Antibody variants against a DUF1508 domain-containing protein

A glutamate on a helix of the target, a DUF1508 domain-containing protein from Bacillales, was the most distinctive residue of the site: the starting antibody Fv met it with both a positive charge and aromatic rings. The structures and outcomes described here were all computed, and none was measured. Numbering is sequential along each chain and follows no antibody scheme.

Target: MEGNIQVNGKHYQCECTYDGDSQYNVQVRNGKNVVANYKISAGSEGEVLESAQAHFAADVELGNVKG

Starting design: VH: EVQLVESGGGLVQPGGSLRLSCAASGFTFRWAAMNWVRQAPGKGLEWVGEISNIFLKYTTHYAESVKGRFTISRDDSKNSLYLQMNSLKTEDTAVYYCARALNRYNSDGSYTTIFGPWGQGTTVTVSS VL: DIVMTQTPLSLSVTPGQPASISCKSSQSVVDSDGNIYLNWVLQKPGQSPQRLIYEASKRYSGVPDRFSGSGSGTDFTLKISRVEAEDVGVYYCMQTLKLTTFGQGTKLEIK

Backbone model:
Amino acid sequence: MEGNIQVNGKHYQCECTYDGDSQYNVQVRNGKNVVANYKISAGSEGEVLESAQAHFAADVELGNVKG
Amino acid sequence: EVQLVESGGGLVQPGGSLRLSCAASGFTFRWAAMNWVRQAPGKGLEWVGEISNIFLKYTTHYAESVKGRFTISRDDSKNSLYLQMNSLKTEDTAVYYCARALNRYNSDGSYTTIFGPWGQGTTVTVSS
Amino acid sequence: DIVMTQTPLSLSVTPGQPASISCKSSQSVVDSDGNIYLNWVLQKPGQSPQRLIYEASKRYSGVPDRFSGSGSGTDFTLKISRVEAEDVGVYYCMQTLKLTTFGQGTKLEIK
Repeated sequence: MEGNIQVNGKHYQCECTYDGDSQYNVQVRNGKNVVANYKISAGSEGEVLESAQAHFAADVELGNVKG
Repeated sequence: EVQLVESGGGLVQPGGSLRLSCAASGFTFRWAAMNWVRQAPGKGLEWVGEISNIFLKYTTHYAESVKGRFTISRDDSKNSLYLQMNSLKTEDTAVYYCARALNRYNSDGSYTTIFGPWGQGTTVTVSS
Repeated sequence: DIVMTQTPLSLSVTPGQPASISCKSSQSVVDSDGNIYLNWVLQKPGQSPQRLIYEASKRYSGVPDRFSGSGSGTDFTLKISRVEAEDVGVYYCMQTLKLTTFGQGTKLEIK
């Protein structure tokens, strides 16, 4: 599943892969560059994208995002 | 910038009630767990309780010293956190801080809690 | 609850000298996946607390590199390589693995 998230006015492409047991692997990209990876427990794909956006926003706040 | 501003402190007699508020800005409030931490005069920091974020379904937890007397709530539409304090005791005299907590994965795959920032505090005095 | 114990409770340091603060927890603050839930917080005189260190060793933005954290399991240390006047205050360790708890605090003073 692909989606889009936005942090600080910038858009990032997300690829979400279901990994069983309500777990998702989420890859966040800035263009061709993978800038973050998350493993997220969620009941739906919509919930997974919002959760990934929240995690990514926290990474941006900490200066942990590769770019 | 993240800002947290507490209000509602004051002087109250033992057995009384008081409601504190924390106004939040500069971040997506529904994604944050929110905490109350207090500091009695001349003493250290004591965690009071928490209310979780939208993903963890807004569950609450309390320190044993306040359980049953204090209630934490939030209104995400108003970016506001609340602490209802009932059956107040002199031991509840403290500066009360709100603090943000984010539970998150780092980009390197590790997980942690980002605790902070903190508000300026509001003073509660319980005295006869 | 996880009890956090700091030593020393008070520390007086000559400017430019190092300082070291120990924090011991009654249970591991590292989960089964190796994630570390140990933070350090500073409260300067007359101010609200401010965050310093997360994951035992990672500095928040704006925290000088003279601050370093280390440790794992139940034993953690905050070090200041060269104490400056602005470092005066009370240092708390805290854990967030279970219900949040703080150490007693270590008061740092300049002598």

That glutamate, target Glu50, formed a salt bridge with VH Arg30 and a hydrogen bond with VH Trp31, and lay against VH Phe55. Target Glu47 paired with VH Lys57, Asp59 with VH Arg104, and Glu61 with VH Arg100 and VL Arg51. Around target Leu62 sat VH Ile114, VL Tyr54 and VL Tyr60. Each trial was made on the best design so far, the incumbent, and compared with it.

Trial 1 changed VH phenylalanine 55 to histidine and VH arginine 104 to threonine, and predicted affinity decreased sharply. The phenylalanine, in CDR-H2, had covered target Glu50, Ser51 and Ala54, while the CDR-H3 arginine had lain against Ala58 and paired with Asp59. The variant could not be placed reliably. A more polar ring, the missing charge or both may have been responsible.

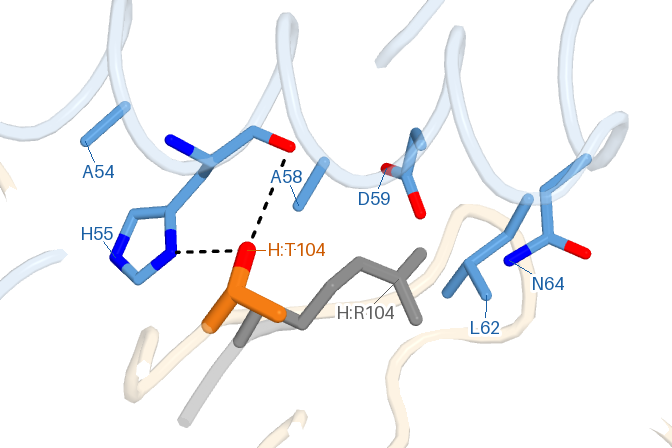
VH arginine 104 to threonine, with the old side chain gray, the new one orange and target residues including Ala58 and Asp59 blue. Throughout, dashed lines are the polar contacts of just the one model drawn; the description keeps to bonds found in a majority of the models.

In trial 2, VL tyrosine 60 to methionine was predicted to weaken binding greatly. This CDR-L2 tyrosine had rested on target Leu62. A flexible methionine may cover the leucine less well, but there was no dependable structure in which to check.

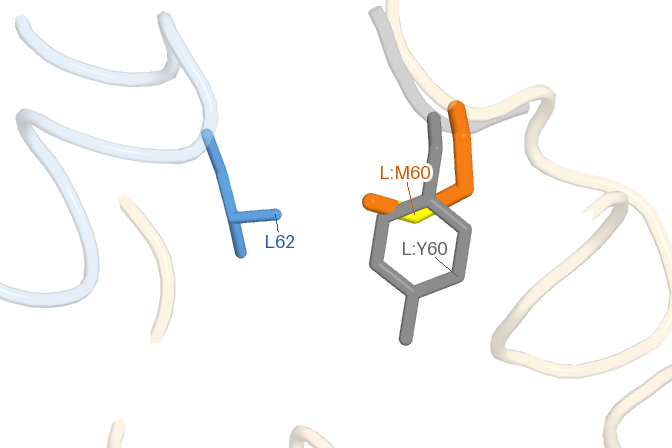
VL tyrosine 60 to methionine beside target Leu62, with the variant laid onto the earlier pose.

Trial 3 combined VH tryptophan 31 to phenylalanine with VL tyrosine 60 to phenylalanine, and predicted affinity was far lower. The CDR-H1 tryptophan had spread over target Glu50, Gln53 and Ala54. Phenylalanine is smaller and cannot donate the hydrogen bond to Glu50, while the VL change removed only a hydroxyl near Leu62. With the binding mode uncertain, this trial could not separate their effects.

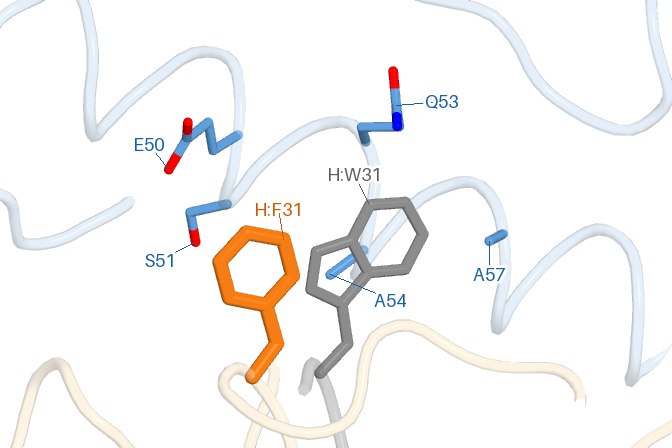
VH tryptophan 31 to phenylalanine, with target Glu50, Gln53 and Ala54.

Trial 4 changed VH aspartate 108 to serine. Predicted affinity increased, and the variant became the incumbent. Neither residue at this CDR-H3 position held a steady contact with the target, and VH Arg104 lost its packing against target Ala58, so the contacts do not explain the gain. Removing a negative charge may have eased repulsion from the acidic site.

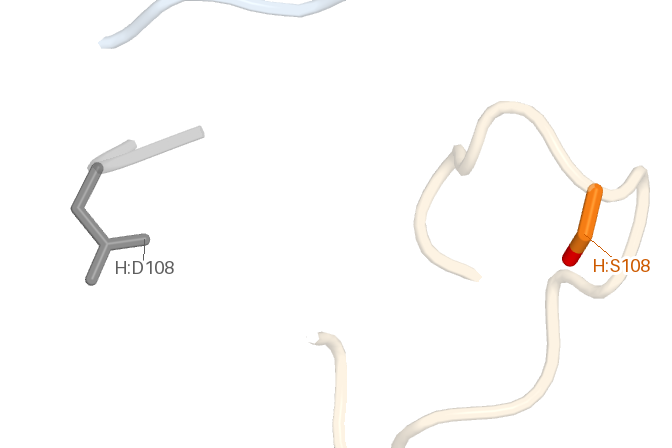
VH aspartate 108 to serine, with the old binder laid onto the new pose and no target residue near enough to draw.

VH tryptophan 31 to glutamate and VH asparagine 103 to histidine, in trial 5, were predicted to destabilize the complex severely. In the incumbent the tryptophan also reached target Ala57, whereas the CDR-H3 asparagine only grazed His55. No reliable arrangement emerged, but trading a broad ring for a carboxylate beside target Glu50 seems the likelier cause.

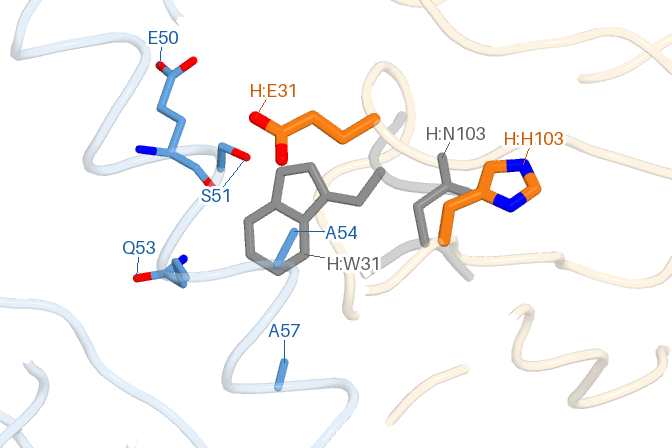
VH tryptophan 31 to glutamate and asparagine 103 to histidine, with target Glu50, Gln53, Ala54 and Ala57.

Trial 6 changed VH isoleucine 114 to leucine and VL tyrosine 54 to arginine, giving a much lower predicted affinity. Both positions, one in CDR-H3 and the other in the framework, still touched target Leu62, but the tyrosine's hydrogen bond to Asn64 was gone. That loss, a charge beside the leucine or the altered branching of the VH side chain could each have contributed.

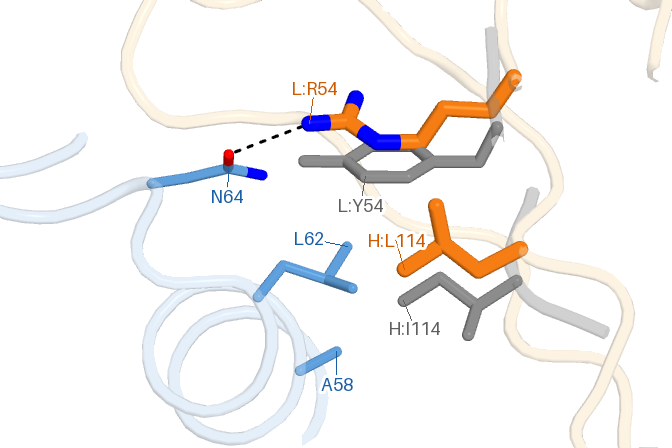
VL tyrosine 54 to arginine and VH isoleucine 114 to leucine, with target Ala58, Leu62 and Asn64.

In trial 7, VH tyrosine 111 to histidine with VL tyrosine 60 to phenylalanine left predicted affinity about the same, and the incumbent stayed. VH position 111, in CDR-H3, had no lasting contact before or after. VL Phe60 met target Leu62 as the tyrosine had, although VH Leu102 came away from Ala58. The hydroxyl therefore looked dispensable, which points to the tryptophan change as the trouble in trial 3.

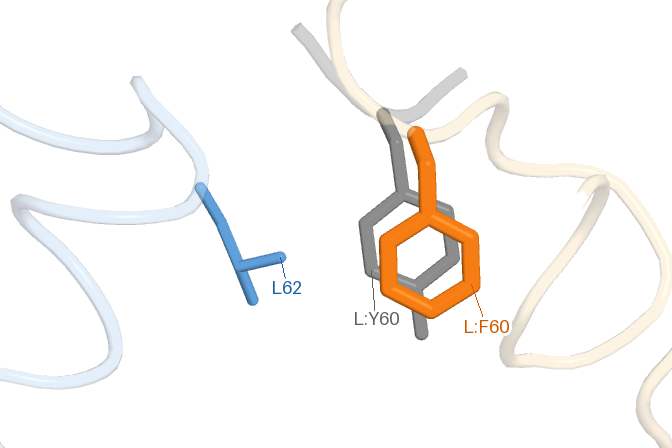
VL tyrosine 60 to phenylalanine beside target Leu62.

Trial 8 paired VL tyrosine 60 to phenylalanine with VL leucine 99 to glycine. This was predicted to strengthen binding, and both changes were carried forward. The ring again lay on target Leu62, VL position 99 in CDR-L3 made no steady contact either way, and VH Tyr105 lost its packing against target Ile40. Comparison with trial 7 suggests an indirect contribution from the glycine, but the contacts offer no mechanism.

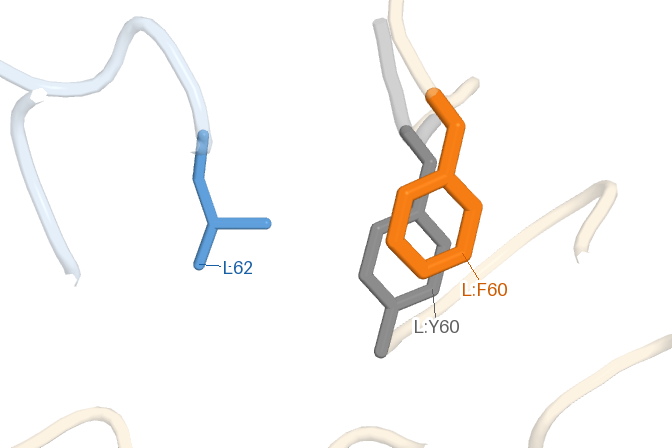
VL tyrosine 60 to phenylalanine, shown with target Leu62.

Trial 9 changed VH arginine 30 to glutamine and VH tryptophan 31 to phenylalanine, and predicted affinity decreased steeply. These CDR-H1 neighbors had supplied the salt bridge and hydrogen bond to target Glu50. The variant had no trustworthy placement, plausibly because the glutamate had lost both its countercharge and its indole donor.

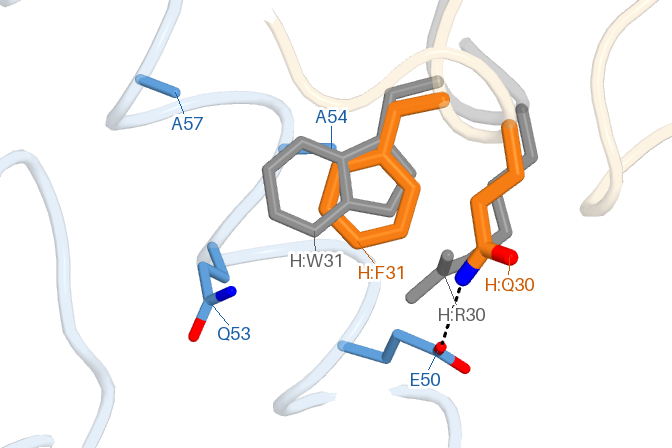
VH arginine 30 to glutamine and tryptophan 31 to phenylalanine, with target Glu50, Gln53 and Ala54.

With VH arginine 100 to tyrosine and VH asparagine 103 to leucine, trial 10 was predicted to weaken binding substantially. The salt bridge from the base of CDR-H3 to target Glu61 became a hydrogen bond, and VH position 103 only brushed Ala58 in either form. VH Leu102 gained packing against Glu61, but neutral contacts were probably a poor exchange for the charge pair.

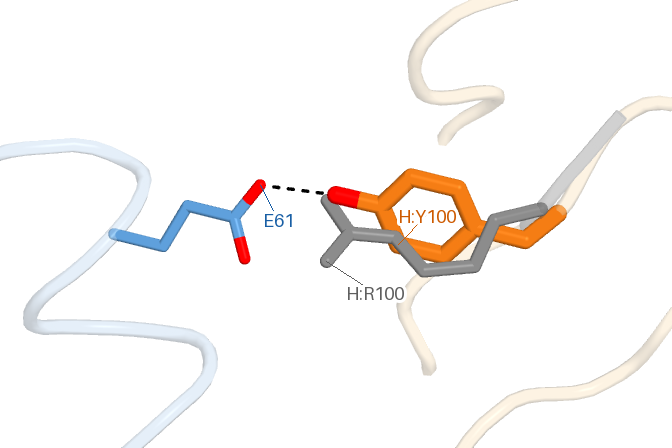
VH arginine 100 to tyrosine beside target Glu61.

Trial 11 changed only VH phenylalanine 55 to leucine, and predicted affinity was far lower. Leucine still touched target Glu50 and Ser51 but no longer reached Ala54, and the nearby salt bridge from VH Lys57 to target Glu47 disappeared. Hydrophobicity alone appeared insufficient. The ring may be needed to reach the small alanine and hold CDR-H2 in position.

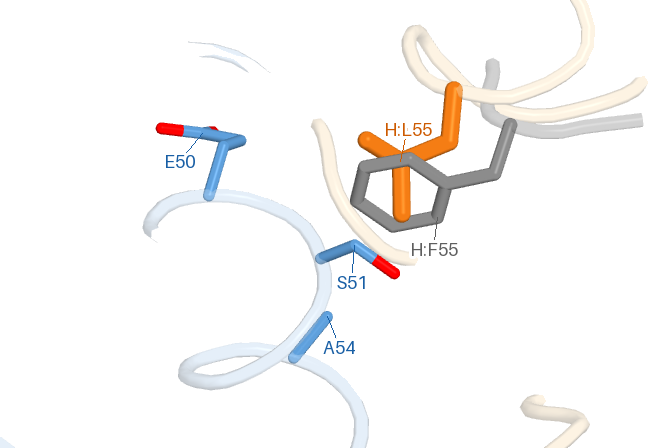
VH phenylalanine 55 to leucine, with target Glu50, Ser51 and Ala54.

In trial 12, VH tyrosine 105 to asparagine and VL phenylalanine 60 to isoleucine made little difference to predicted affinity, and neither was kept. The CDR-H3 asparagine preserved the contact with target His55, added packing against Tyr38 and hydrogen-bonded to the backbone of Lys39. The isoleucine scarcely reached Leu62. A gain on the target's strand may have offset a loss on its helix, or both changes may have been harmless.

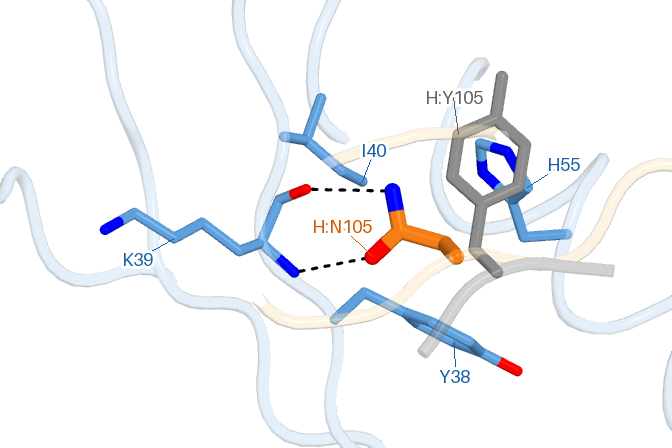
VH tyrosine 105 to asparagine, with target Tyr38, Lys39, Ile40 and His55.

Trial 13 changed VH leucine 102 to isoleucine and VH isoleucine 114 to valine. Predicted affinity was essentially unchanged, so the incumbent stood. VH position 102 still lay against target Ala58 and Leu62, and VH position 114 against Leu62. This part of CDR-H3 seemed to accept some reshaping of its aliphatic side chains.

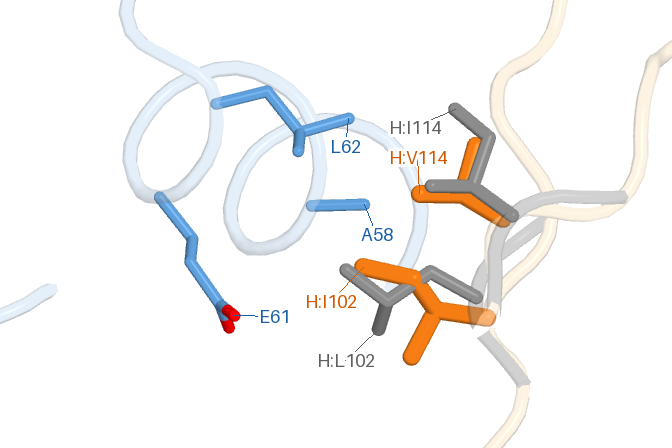
VH leucine 102 to isoleucine and isoleucine 114 to valine, with target Ala58, Glu61 and Leu62.

VH arginine 30 to phenylalanine, alone in trial 14, was predicted to destabilize the complex greatly. Phenylalanine cannot replace the salt bridge to target Glu50, and the variant found no well-defined position even with VH Trp31 intact. The lost charge is the simplest explanation, though the ring may also have fitted badly.

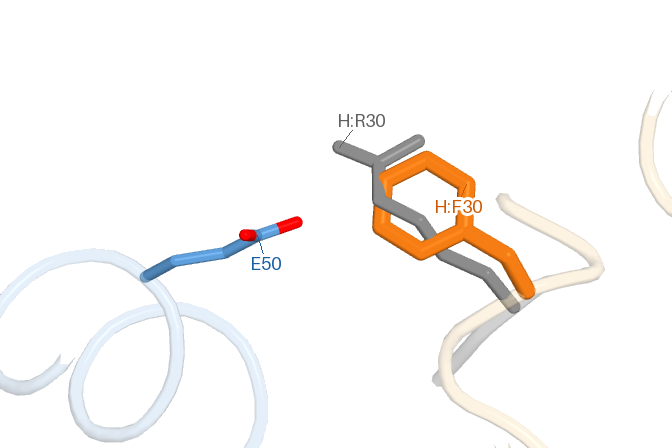
VH arginine 30 to phenylalanine beside target Glu50, with the variant laid onto the earlier pose.

Trial 15 changed VH tryptophan 31 to glutamate and VL tyrosine 54 to threonine, with a large decrease in predicted affinity. The first put like charges together at target Glu50, and the second removed the side chain that had covered Leu62 and hydrogen-bonded to Asn64. Either could have done the damage, and the modelled complex was too uncertain to say more.

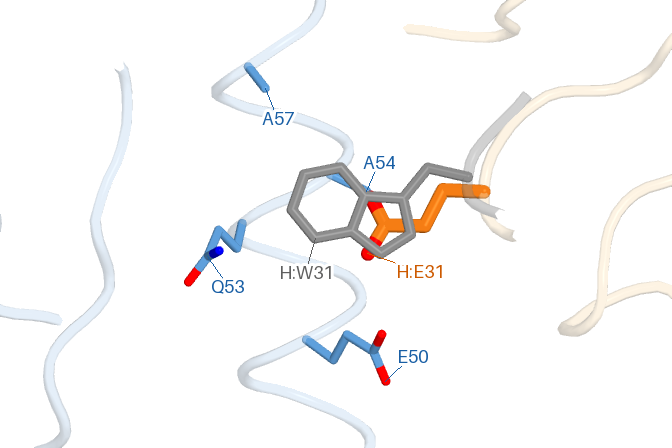
VH tryptophan 31 to glutamate, laid onto the earlier pose, with target Glu50, Gln53 and Ala54.

In trial 16, VH tryptophan 31 to tyrosine made predicted affinity much lower. Tyrosine kept a hydrogen bond to target Glu50 and packing against Glu50 and Ala54, but at Gln53 it exchanged packing for a hydrogen bond. VH Lys57 also lost its salt bridge to target Glu47. The breadth of the indole apparently mattered more than an added polar contact.

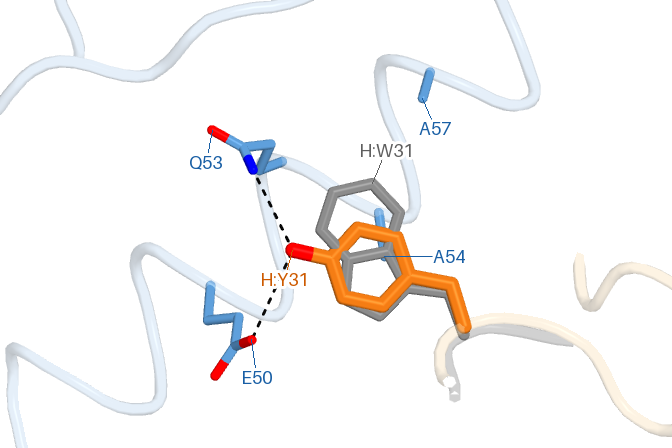
VH tryptophan 31 to tyrosine, with target Glu50, Gln53, Ala54 and Ala57.

Trial 17 combined VH serine 107 to aspartate with VL tyrosine 37 to asparagine. The pair was predicted to stabilize the complex and gave the new incumbent. Where the CDR-H3 serine had skimmed target Lys39, the aspartate settled against target Asn37, and VH Tyr105 gained packing against target Tyr38. VL position 37, in CDR-L1, had no steady contact in either form. A closer fit to the strand is a reasonable inference, though neither change was tried alone.

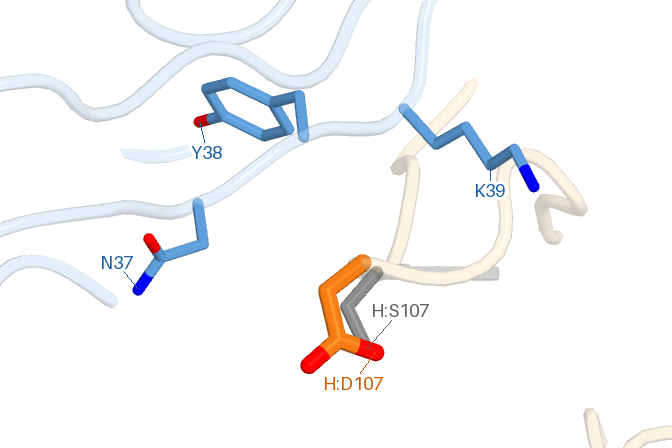
VH serine 107 to aspartate, with target Asn37, Tyr38 and Lys39.

Trial 18 changed VH arginine 100 to tyrosine and VH aspartate 107 to glutamate, and predicted affinity decreased. The glutamate stayed against target Asn37, but the salt bridge to Glu61 again became a hydrogen bond, and VH Arg104 lost its pairing with Asp59. New packing of VH Leu102 against target Glu61 and Leu62 apparently did not make up for those charge pairs.

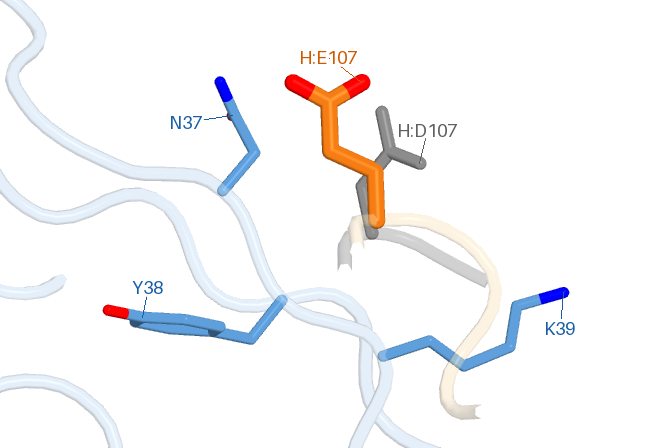
VH aspartate 107 to glutamate, with target Asn37, Tyr38 and Lys39.

The best design was that of trial 17, with a predicted affinity far higher than the start's. It carried VH serine 107 to aspartate and aspartate 108 to serine, together with VL tyrosine 37 to asparagine, tyrosine 60 to phenylalanine and leucine 99 to glycine.

Final design: VH: EVQLVESGGGLVQPGGSLRLSCAASGFTFRWAAMNWVRQAPGKGLEWVGEISNIFLKYTTHYAESVKGRFTISRDDSKNSLYLQMNSLKTEDTAVYYCARALNRYNDSGSYTTIFGPWGQGTTVTVSS VL: DIVMTQTPLSLSVTPGQPASISCKSSQSVVDSDGNINLNWVLQKPGQSPQRLIYEASKRFSGVPDRFSGSGSGTDFTLKISRVEAEDVGVYYCMQTLKGTTFGQGTKLEIK

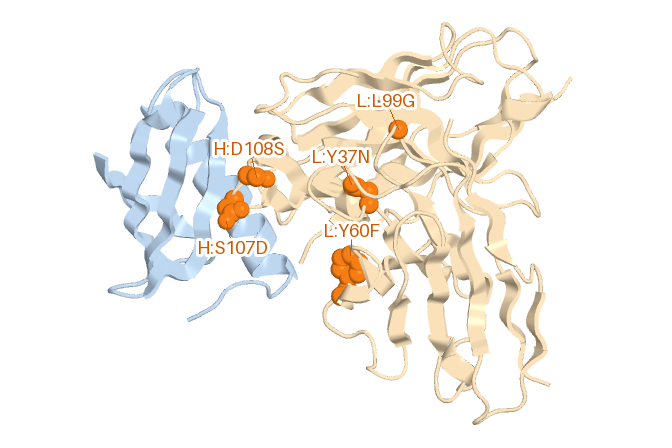
The whole final complex, with the target pale blue, the binder pale orange and the side chains that differ from the start as orange spheres.

The predictions favor a binder that meets this target's acidic helix with positive charges and covers the surface between them with broad rings. Around target Glu50, that means arginine at VH 30, tryptophan at VH 31 and phenylalanine at VH 55, where single replacements each greatly weakened predicted binding. They also favor VH Arg100 against Glu61, VH Arg104 against Asp59 and VL Tyr54 against Leu62 and Asn64, although these were changed only alongside other residues. The salt bridges from VH Lys57 to Glu47 and VL Arg51 to Glu61 remained in the final design but were never tested directly.

Target Leu62 was well served by phenylalanine or tyrosine at VL 60; isoleucine was tolerated in one pairing, while methionine was not tolerated alone. There appeared to be room for variation at VH 102, 105, 107 and 114, and every predicted gain included a change at a position without steady target contact. What the predictions discourage is shrinking the rings over target Ala54, even conservatively, placing a carboxylate beside Glu50, or trading the salt bridges along the helix for neutral contacts.